# Antibody substitutions at an arginine-bearing surface of a helix-turn-helix protein

An arginine, with its long, positively charged side chain, stood on a helix just beyond a short tryptophan-containing loop in the target, helix-turn-helix domain protein 2 from Achromobacter. An antibody Fv was varied against this protein. All structures and binding outcomes were computed, and none was measured.

Target sequence: MPPETKKRLELFAGRLRAARKGRGWTQARLATVASLGISTVRAIEHGEPSTSIGSYLAVLWALDLDSGIDQLVPADLAAASIGSTPIDTNF

Starting Fv: VH: EVQLVESGGGLVQPGGSLRLSCAASGFTILDYIMHWVRQAPGKGLEWVASINAEYGATSYADSVKGRFTISADTSKNTAYLQMNSLRAEDTAVYYCARQEEYEGPDGETVYSFLYWGQGTLVTVSS VL: DIQMTQSPSSLSASVGDRVTITCRASQSVFNFLAWYQQKPGKAPKLLIYSASSLESGVPSRFSGSRSGTDFTLTISSLQPEDFATYYCQQDLRRYTFGQGTKVEIK

Here is the predicted structure of the unmutated complex.
């Protein structure tokens, strides 16, 4: 895993933990709301890269933070790709 | 004795601003999540905003995002609702409430509003 | 977002009647549902938390139940002090309230 990706994931996991604590929630409450196992919530809050994106999105939904995903890959990039130079997918 | 006392309501013109206060006694607001809930005349209850003063975490209903700001001053044991760009539909009685933690029958943590203030009326009218 | 739909919007009843109020969630909220009573000019009063658990000091004639996304508040024998408006509220996220059910004297 690229070093920059690992660092971003660790910071993201820390912010997820802070958001849960800001709601006064236990990890067990977050697991229930997200329909996940508590071990999966713990893995997400440690930034485990093998945990599915679906599980991360479920946690974001539970914390009322999932709308930001819509901005990660803007819809205008998809529209631009249809009628213009393709996005380089060889990252 | 747990008490919540709202103040700062009044008559304001559309586009105006108003700051509501919720003075708490009998507990420290640093230890609890505080909420604002409003009720338009003759209508039901609408949750508006919440704050966890310990973490500075806030959350807002879509109807008020970008216009209202909830805050807390733990030295005065008071929560605030700064209301900007007020509209006629913001006319309501505004309650503050303290979030209570309960254990459900399956051992789950659940939250409800046990303690409420008396409410303060905000009227947005020309 | 999670919508809470109460029915009926209002009802008329006599002292001693059994009263049933329903609340439907637009998606599963598990047991994260509370019931409140509100009298004119007063703040809401918590009756039931976690769908069926009675708050301390609330009379046992009040009860709550859940079947899937449908929640029911029952008053087994209506008393004069029970004429009020009743609200359900989900606690899954953003604390959405139902529109209320007004219980009036017949």

Each step was compared with the parent sequence, meaning the best design up to that point. Antibody residues are marked VH or VL and numbered sequentially along each chain; unmarked residues belong to the target. The starting Fv had no reliably modelled position on the target.

## 1. VH positions 52, 55 and 111

Together, VH p.Asn52Asp, p.Tyr55Phe and p.Tyr111Glu were predicted to render the Fv less potent at binding than the parent sequence. They added acidic side chains to CDR-H2 and CDR-H3 and removed a hydroxyl from CDR-H2. Neither design docked convincingly, so contacts could not explain the decline.

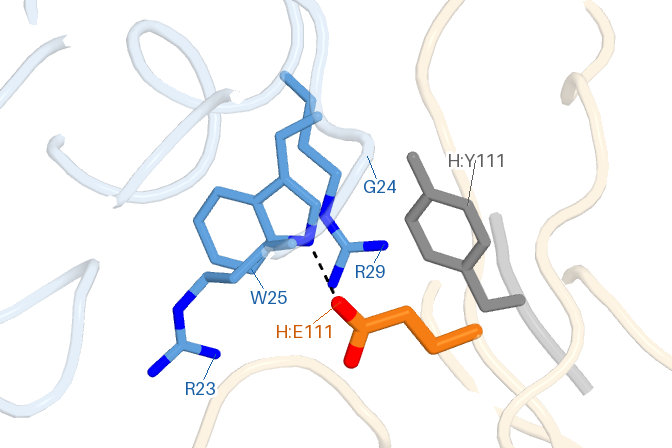
VH p.Tyr111Glu is shown near Arg23, Trp25 and Arg29, with the old side chain gray, the new one orange and target residues blue. Throughout, dashed lines are the polar contacts of just the one model drawn; the discussion ignores those that don't recur across predictions.

## 2. VH positions 55 and 110, VL position 32

The computed verdict on VH p.Tyr55Phe and p.Val110Leu with VL p.Phe32Pro was reduced binding. Proline replaced a CDR-L1 aromatic ring and would have constrained the backbone, but with no dependable complex the cause remained unknown.

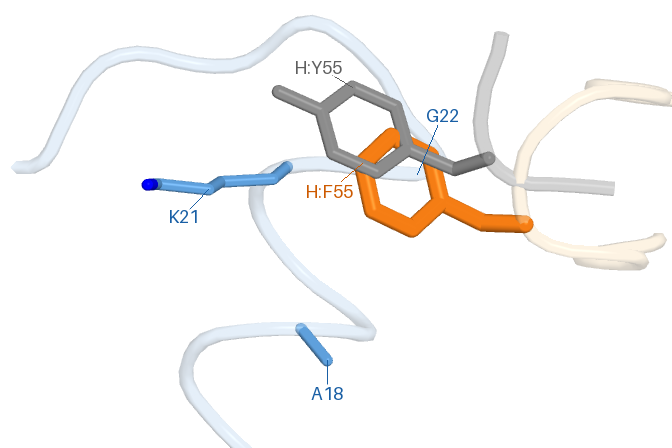
VH p.Tyr55Phe is shown with Ala18, Lys21 and Gly22.

## 3. VL position 92

VL p.Leu92Phe was predicted to be favorable for binding and was carried forward. A well-defined complex now appeared, in which this CDR-L3 residue lay against Val33 and Trp61 and hydrogen-bonded to Arg29 through its backbone. The broad ring probably covered that hydrophobic patch better than leucine could.

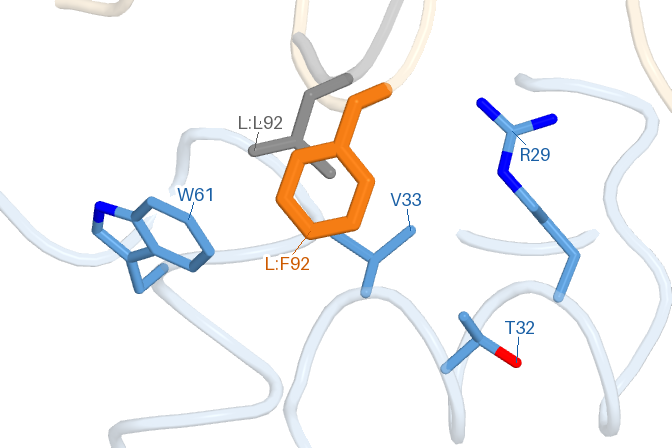
VL p.Leu92Phe is shown with Arg29, Thr32, Val33 and Trp61.

## 4. VL position 91

With VL p.Asp91Tyr, binding was expected to be much poorer. In the parent sequence, this CDR-L3 aspartate held Arg29 through a salt bridge and a backbone hydrogen bond. The variant no longer docked reliably, suggesting that the interface, in this background, depended on that charge pair.

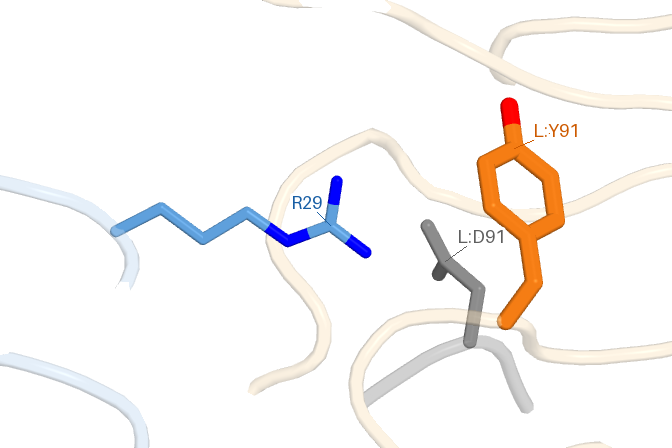
VL p.Asp91Tyr is shown beside Arg29.

## 5. VH positions 33 and 55, VL position 91

The form carrying VH p.Ile33Leu, VH p.Tyr55Pro and VL p.Asp91Glu performed far worse than the parent sequence in the prediction. VH Ile33 in CDR-H1 had rested against Arg23, VH Tyr55 had covered Lys21 and Gly22, and VL Asp91 had paired with Arg29. Glutamate preserved the charge, yet no credible complex remained. Any of the three changes in shape could have been responsible.

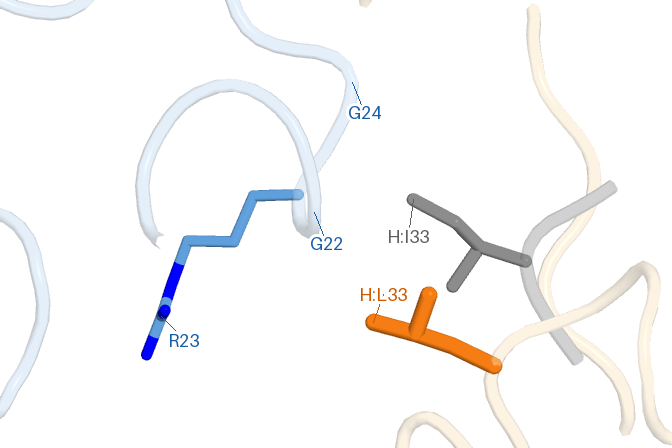
VH p.Ile33Leu is shown with Gly22, Arg23 and Gly24.

## 6. VH positions 33 and 55, VL position 93

The variant with VH p.Ile33Ala, VH p.Tyr55Leu and VL p.Arg93His was predicted to leave the Fv far less able to bind. Its placement became uncertain. VL Arg93 in CDR-L3 had lain along Trp61, hydrogen-bonded to that residue's backbone and formed salt bridges with Asp64 and Asp66. Histidine, shorter and mostly neutral, was unlikely to do the same, although the smaller VH side chains may also have cost contact with Lys21, Gly22 and Arg23.

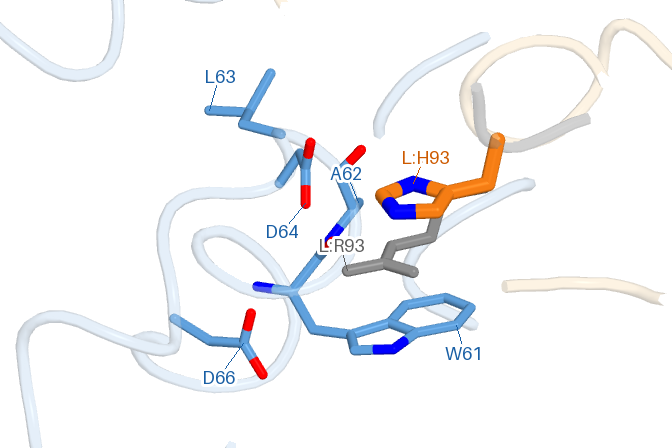
VL p.Arg93His is shown near Trp61, Asp64 and Asp66, with the variant laid onto the earlier design's pose.

## 7. VH positions 101, 108 and 109

In combination, VH p.Glu101Lys, p.Glu108Val and p.Thr109Ser were predicted to make the Fv a stronger binder, and all three were retained. Neither CDR-H3 glutamate had touched the target consistently. VH Val108 now leaned on Arg29, VH Lys101 grazed Thr26, and VH Ser109 kept threonine's backbone hydrogen bond to Arg29, while VL Phe92 lost its own. Nonpolar contact with the arginine side chain may have helped, but no substitution was isolated.

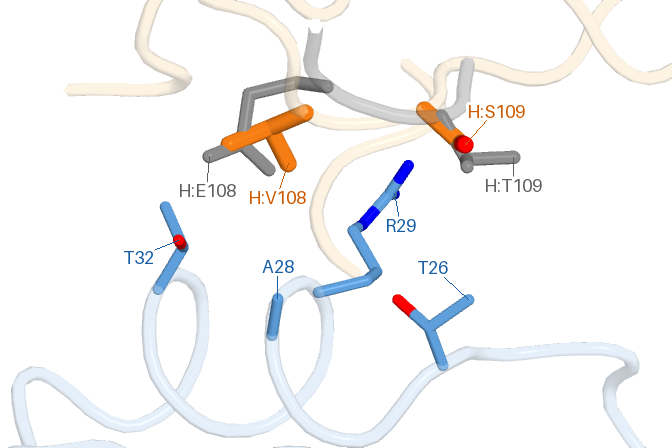
VH p.Thr109Ser and p.Glu108Val are shown with Thr26, Ala28, Arg29 and Thr32.

## 8. VH position 109, VL positions 91 and 93

For VH p.Ser109Thr with VL p.Asp91Thr and p.Arg93Met, the modelled verdict was sharply reduced binding. The two VL substitutions removed the charges that had paired with Arg29 on one side and with Asp64 and Asp66 on the other, and no reliable complex was obtained. VH Thr109 had been compatible with docking earlier, which made the lost salt bridges the likelier cause.

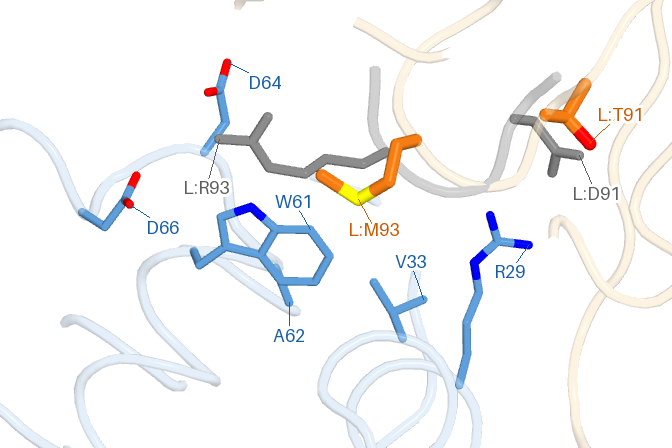
VL p.Arg93Met and p.Asp91Thr are shown with Arg29, Trp61, Asp64 and Asp66.

## 9. VL position 32

VL p.Phe32Tyr was computed to be unfavorable for binding. Both rings sat against Arg29 and Thr32, and VL Phe92 even regained its backbone hydrogen bond to Arg29. The contacts therefore did not account for the loss, though the added hydroxyl found no hydrogen-bonding partner on the target.

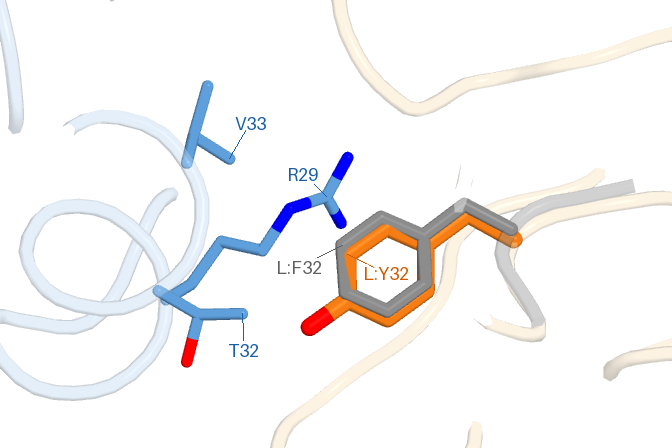
VL p.Phe32Tyr is shown with Arg29, Thr32 and Val33.

## 10. VH positions 57, 103 and 111

With VH p.Ala57Phe, p.Glu103Ile and p.Tyr111Asp, binding was predicted to be better, and this variant became the parent sequence. VH Tyr111 had lain against Trp25 and Arg29 and hydrogen-bonded to the Gly24 backbone. Aspartate instead hydrogen-bonded to Trp25 and gave Arg29 a second salt bridge.

In CDR-H2, VH Phe57 extended alanine's contact with Gly22 to Ala19 and Arg23. VH Ile103 met Thr26, where glutamate had made no lasting contact, and VH Ser109 gained packing and hydrogen bonds with the same threonine. VL Arg93 lost its packing against Asp64. Charge pairing and wider nonpolar coverage were both plausible contributors, and could not be separated.

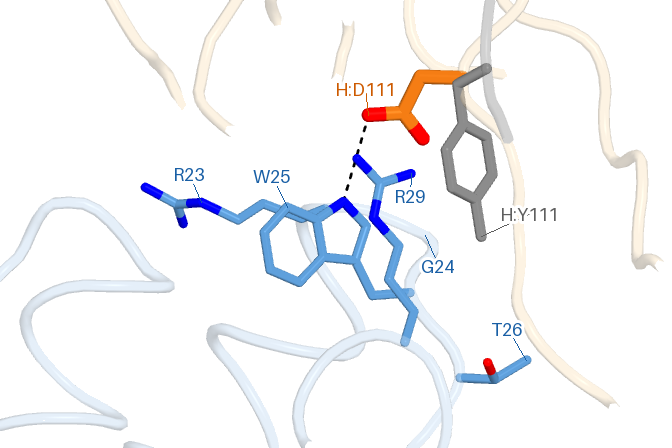
VH p.Tyr111Asp is shown with Gly24, Trp25, Thr26 and Arg29.

## 11. VH positions 109 and 111, VL position 91

The form combining VH p.Ser109Thr, VH p.Asp111Arg and VL p.Asp91Leu fared far worse than the parent sequence in the model. Both salt bridges to Arg29 disappeared, although VL Leu91 kept the backbone hydrogen bond. VH residues 109 and 111 disengaged from the target, and VL Phe32 left Thr32. Depriving Arg29 of both acidic partners while introducing a positive charge probably contributed.

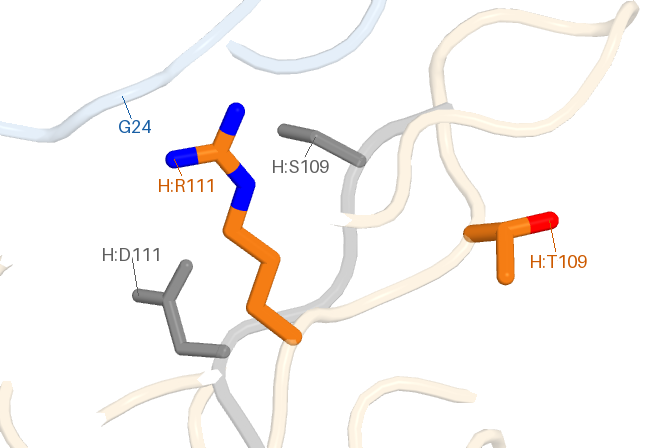
VH p.Ser109Thr and p.Asp111Arg are shown with Gly24, with the old binder laid onto the new pose.

## 12. VH positions 29, 101 and 111

The variant bearing VH p.Ile29Val, p.Lys101Ser and p.Asp111Arg was expected to be less able to bind. VH residue 29 stayed clear of the target, and VH Ser101 only brushed Gly24. VH Arg111 lay against Trp25 and hydrogen-bonded to the Arg23 backbone, but placed a like charge near Arg29. That exchange of attraction for repulsion was the most plausible cause, although VH Phe57 also lost contact with Ala19.

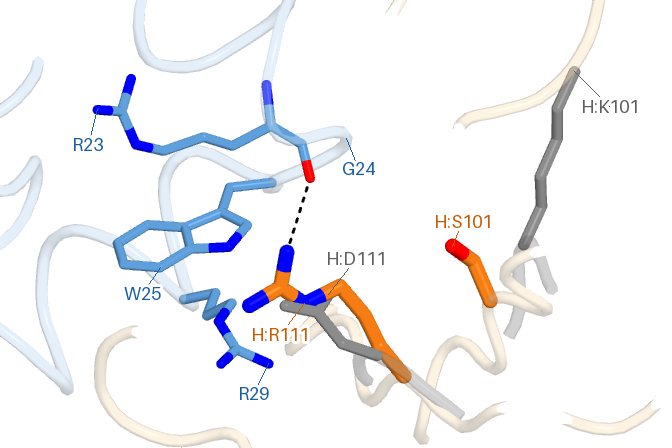
VH p.Asp111Arg and p.Lys101Ser are shown with Arg23, Gly24, Trp25 and Arg29.

## 13. VH positions 55, 103 and 111

Jointly, VH p.Tyr55Asp, p.Ile103Phe and p.Asp111Arg were predicted to render the Fv much less potent at binding. VH Asp55 only skimmed the Lys21 and Gly22 surface that tyrosine had covered, and VH Phe103 and VH Arg111 made no consistent contact. VH Val108 left Arg29, and VH Ser109 lost its hydrogen bonds to Thr26. New packing between VL Arg94 and Asp64 apparently could not offset this broad loosening of VH.

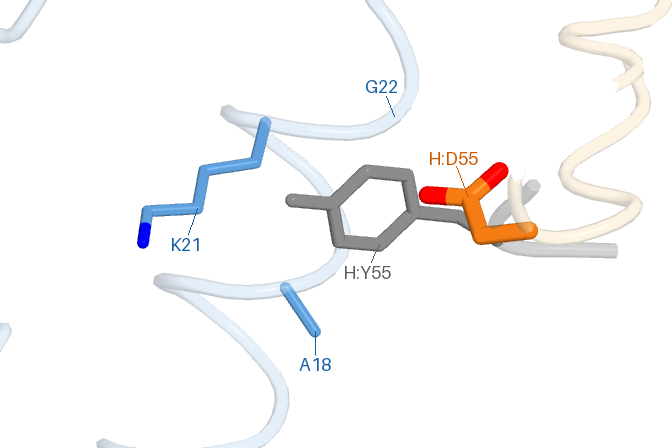
VH p.Tyr55Asp is shown with Ala18, Lys21 and Gly22.

## 14. VH position 103

The computed verdict on VH p.Ile103Val was essentially unchanged binding, and isoleucine was kept. Both beta-branched side chains rested against Thr26, suggesting that the extra carbon of isoleucine added little.

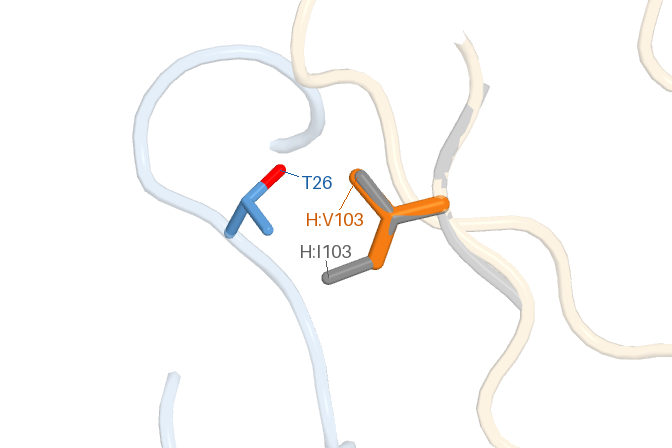
VH p.Ile103Val is shown beside Thr26.

## 15. VL position 32

Tested in the newer background, VL p.Phe32Tyr was predicted to be unfavorable for binding. Phenylalanine had touched Arg29, Thr32 and Val33, whereas tyrosine reached only Arg29. VL Asp91 also lost its salt bridge, and VH Ile103 and VH Ser109 no longer packed against Thr26. Together with step 9, this suggested that a hydroxyl was poorly accommodated here.

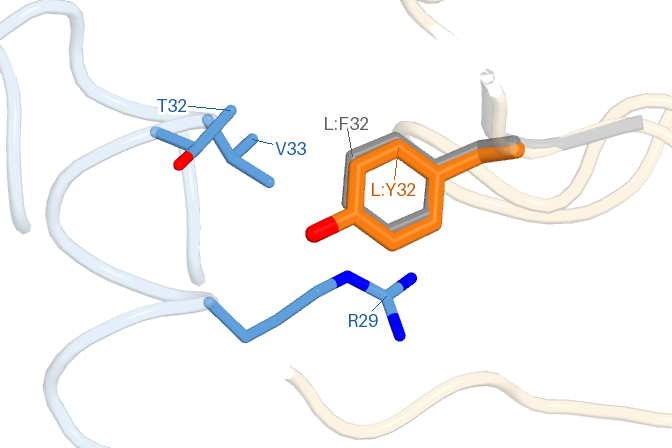
VL p.Phe32Tyr is shown against Arg29, Thr32 and Val33.

## 16. VL position 91

With VL p.Asp91Tyr in the current parent sequence, binding was expected to be better, and the substitution was kept. Tyrosine gave up the salt bridge but preserved the backbone hydrogen bond and packed against Arg29. VL Phe92 regained its backbone hydrogen bond to Arg29, and VL Arg93 gained a backbone hydrogen bond to Arg23 and contact with Ala62, while VL Phe32 lost Val33.

The same substitution had been strongly detrimental in the prediction at step 4. VH Asp111 now supplied Arg29 with a counter-charge, which probably freed this position for an aromatic ring, although other VH residues had also changed in between.

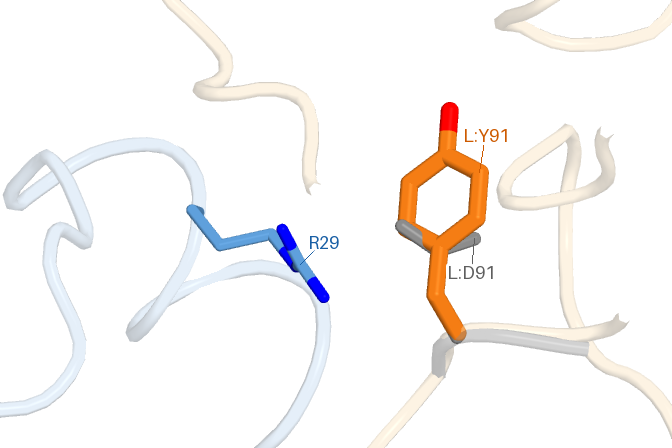
VL p.Asp91Tyr is shown next to Arg29.

## Final design and preferences of the target

The step 16 design was the best overall, with a confidently modelled interface and far better predicted binding than the starting Fv. It carried VH Phe57, Lys101, Ile103, Val108, Ser109 and Asp111, together with VL Tyr91 and Phe92.

Final Fv: VH: EVQLVESGGGLVQPGGSLRLSCAASGFTILDYIMHWVRQAPGKGLEWVASINAEYGFTSYADSVKGRFTISADTSKNTAYLQMNSLRAEDTAVYYCARQEKYIGPDGVSVDSFLYWGQGTLVTVSS VL: DIQMTQSPSSLSASVGDRVTITCRASQSVFNFLAWYQQKPGKAPKLLIYSASSLESGVPSRFSGSRSGTDFTLTISSLQPEDFATYYCQQYFRRYTFGQGTKVEIK

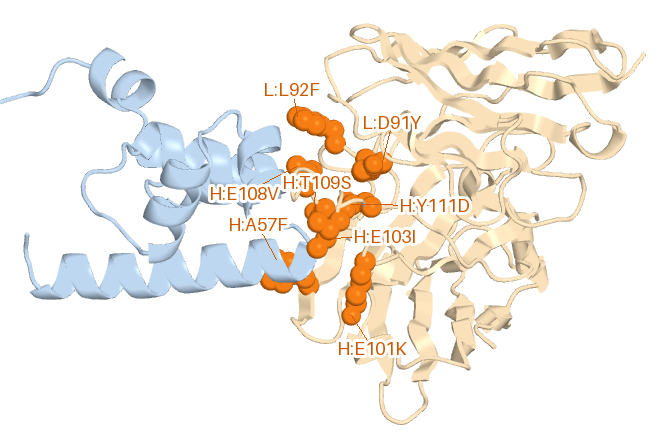
The whole final complex is shown with the target pale blue, the Fv pale orange and side chains that differ from the start as orange spheres.

The predictions favored surrounding Arg29 with one acidic partner at VH 111, nonpolar or aromatic side chains at VH 108, VL 32 and VL 91, and backbone hydrogen bonds from VH 109, VL 91 and VL 92. Beside it, Val33 and Trp61 suited phenylalanine at VL 92, and Asp64 paired with arginines at VL 93 and 94. Thr26 was well served by serine at VH 109 and either isoleucine or valine at VH 103. The helix from Ala18 to Arg23 was covered by isoleucine at VH 33 and aromatic rings at VH 55 and 57, with VH Asn52 hydrogen-bonding to the Gly22 backbone.

The predictions disfavored tyrosine at VL 32 and leaving Arg29 without an acidic partner. On the weaker evidence of combined substitutions, they also disfavored arginine at VH 111, loss of the aromatic ring at VH 55 and replacement of VL Arg93.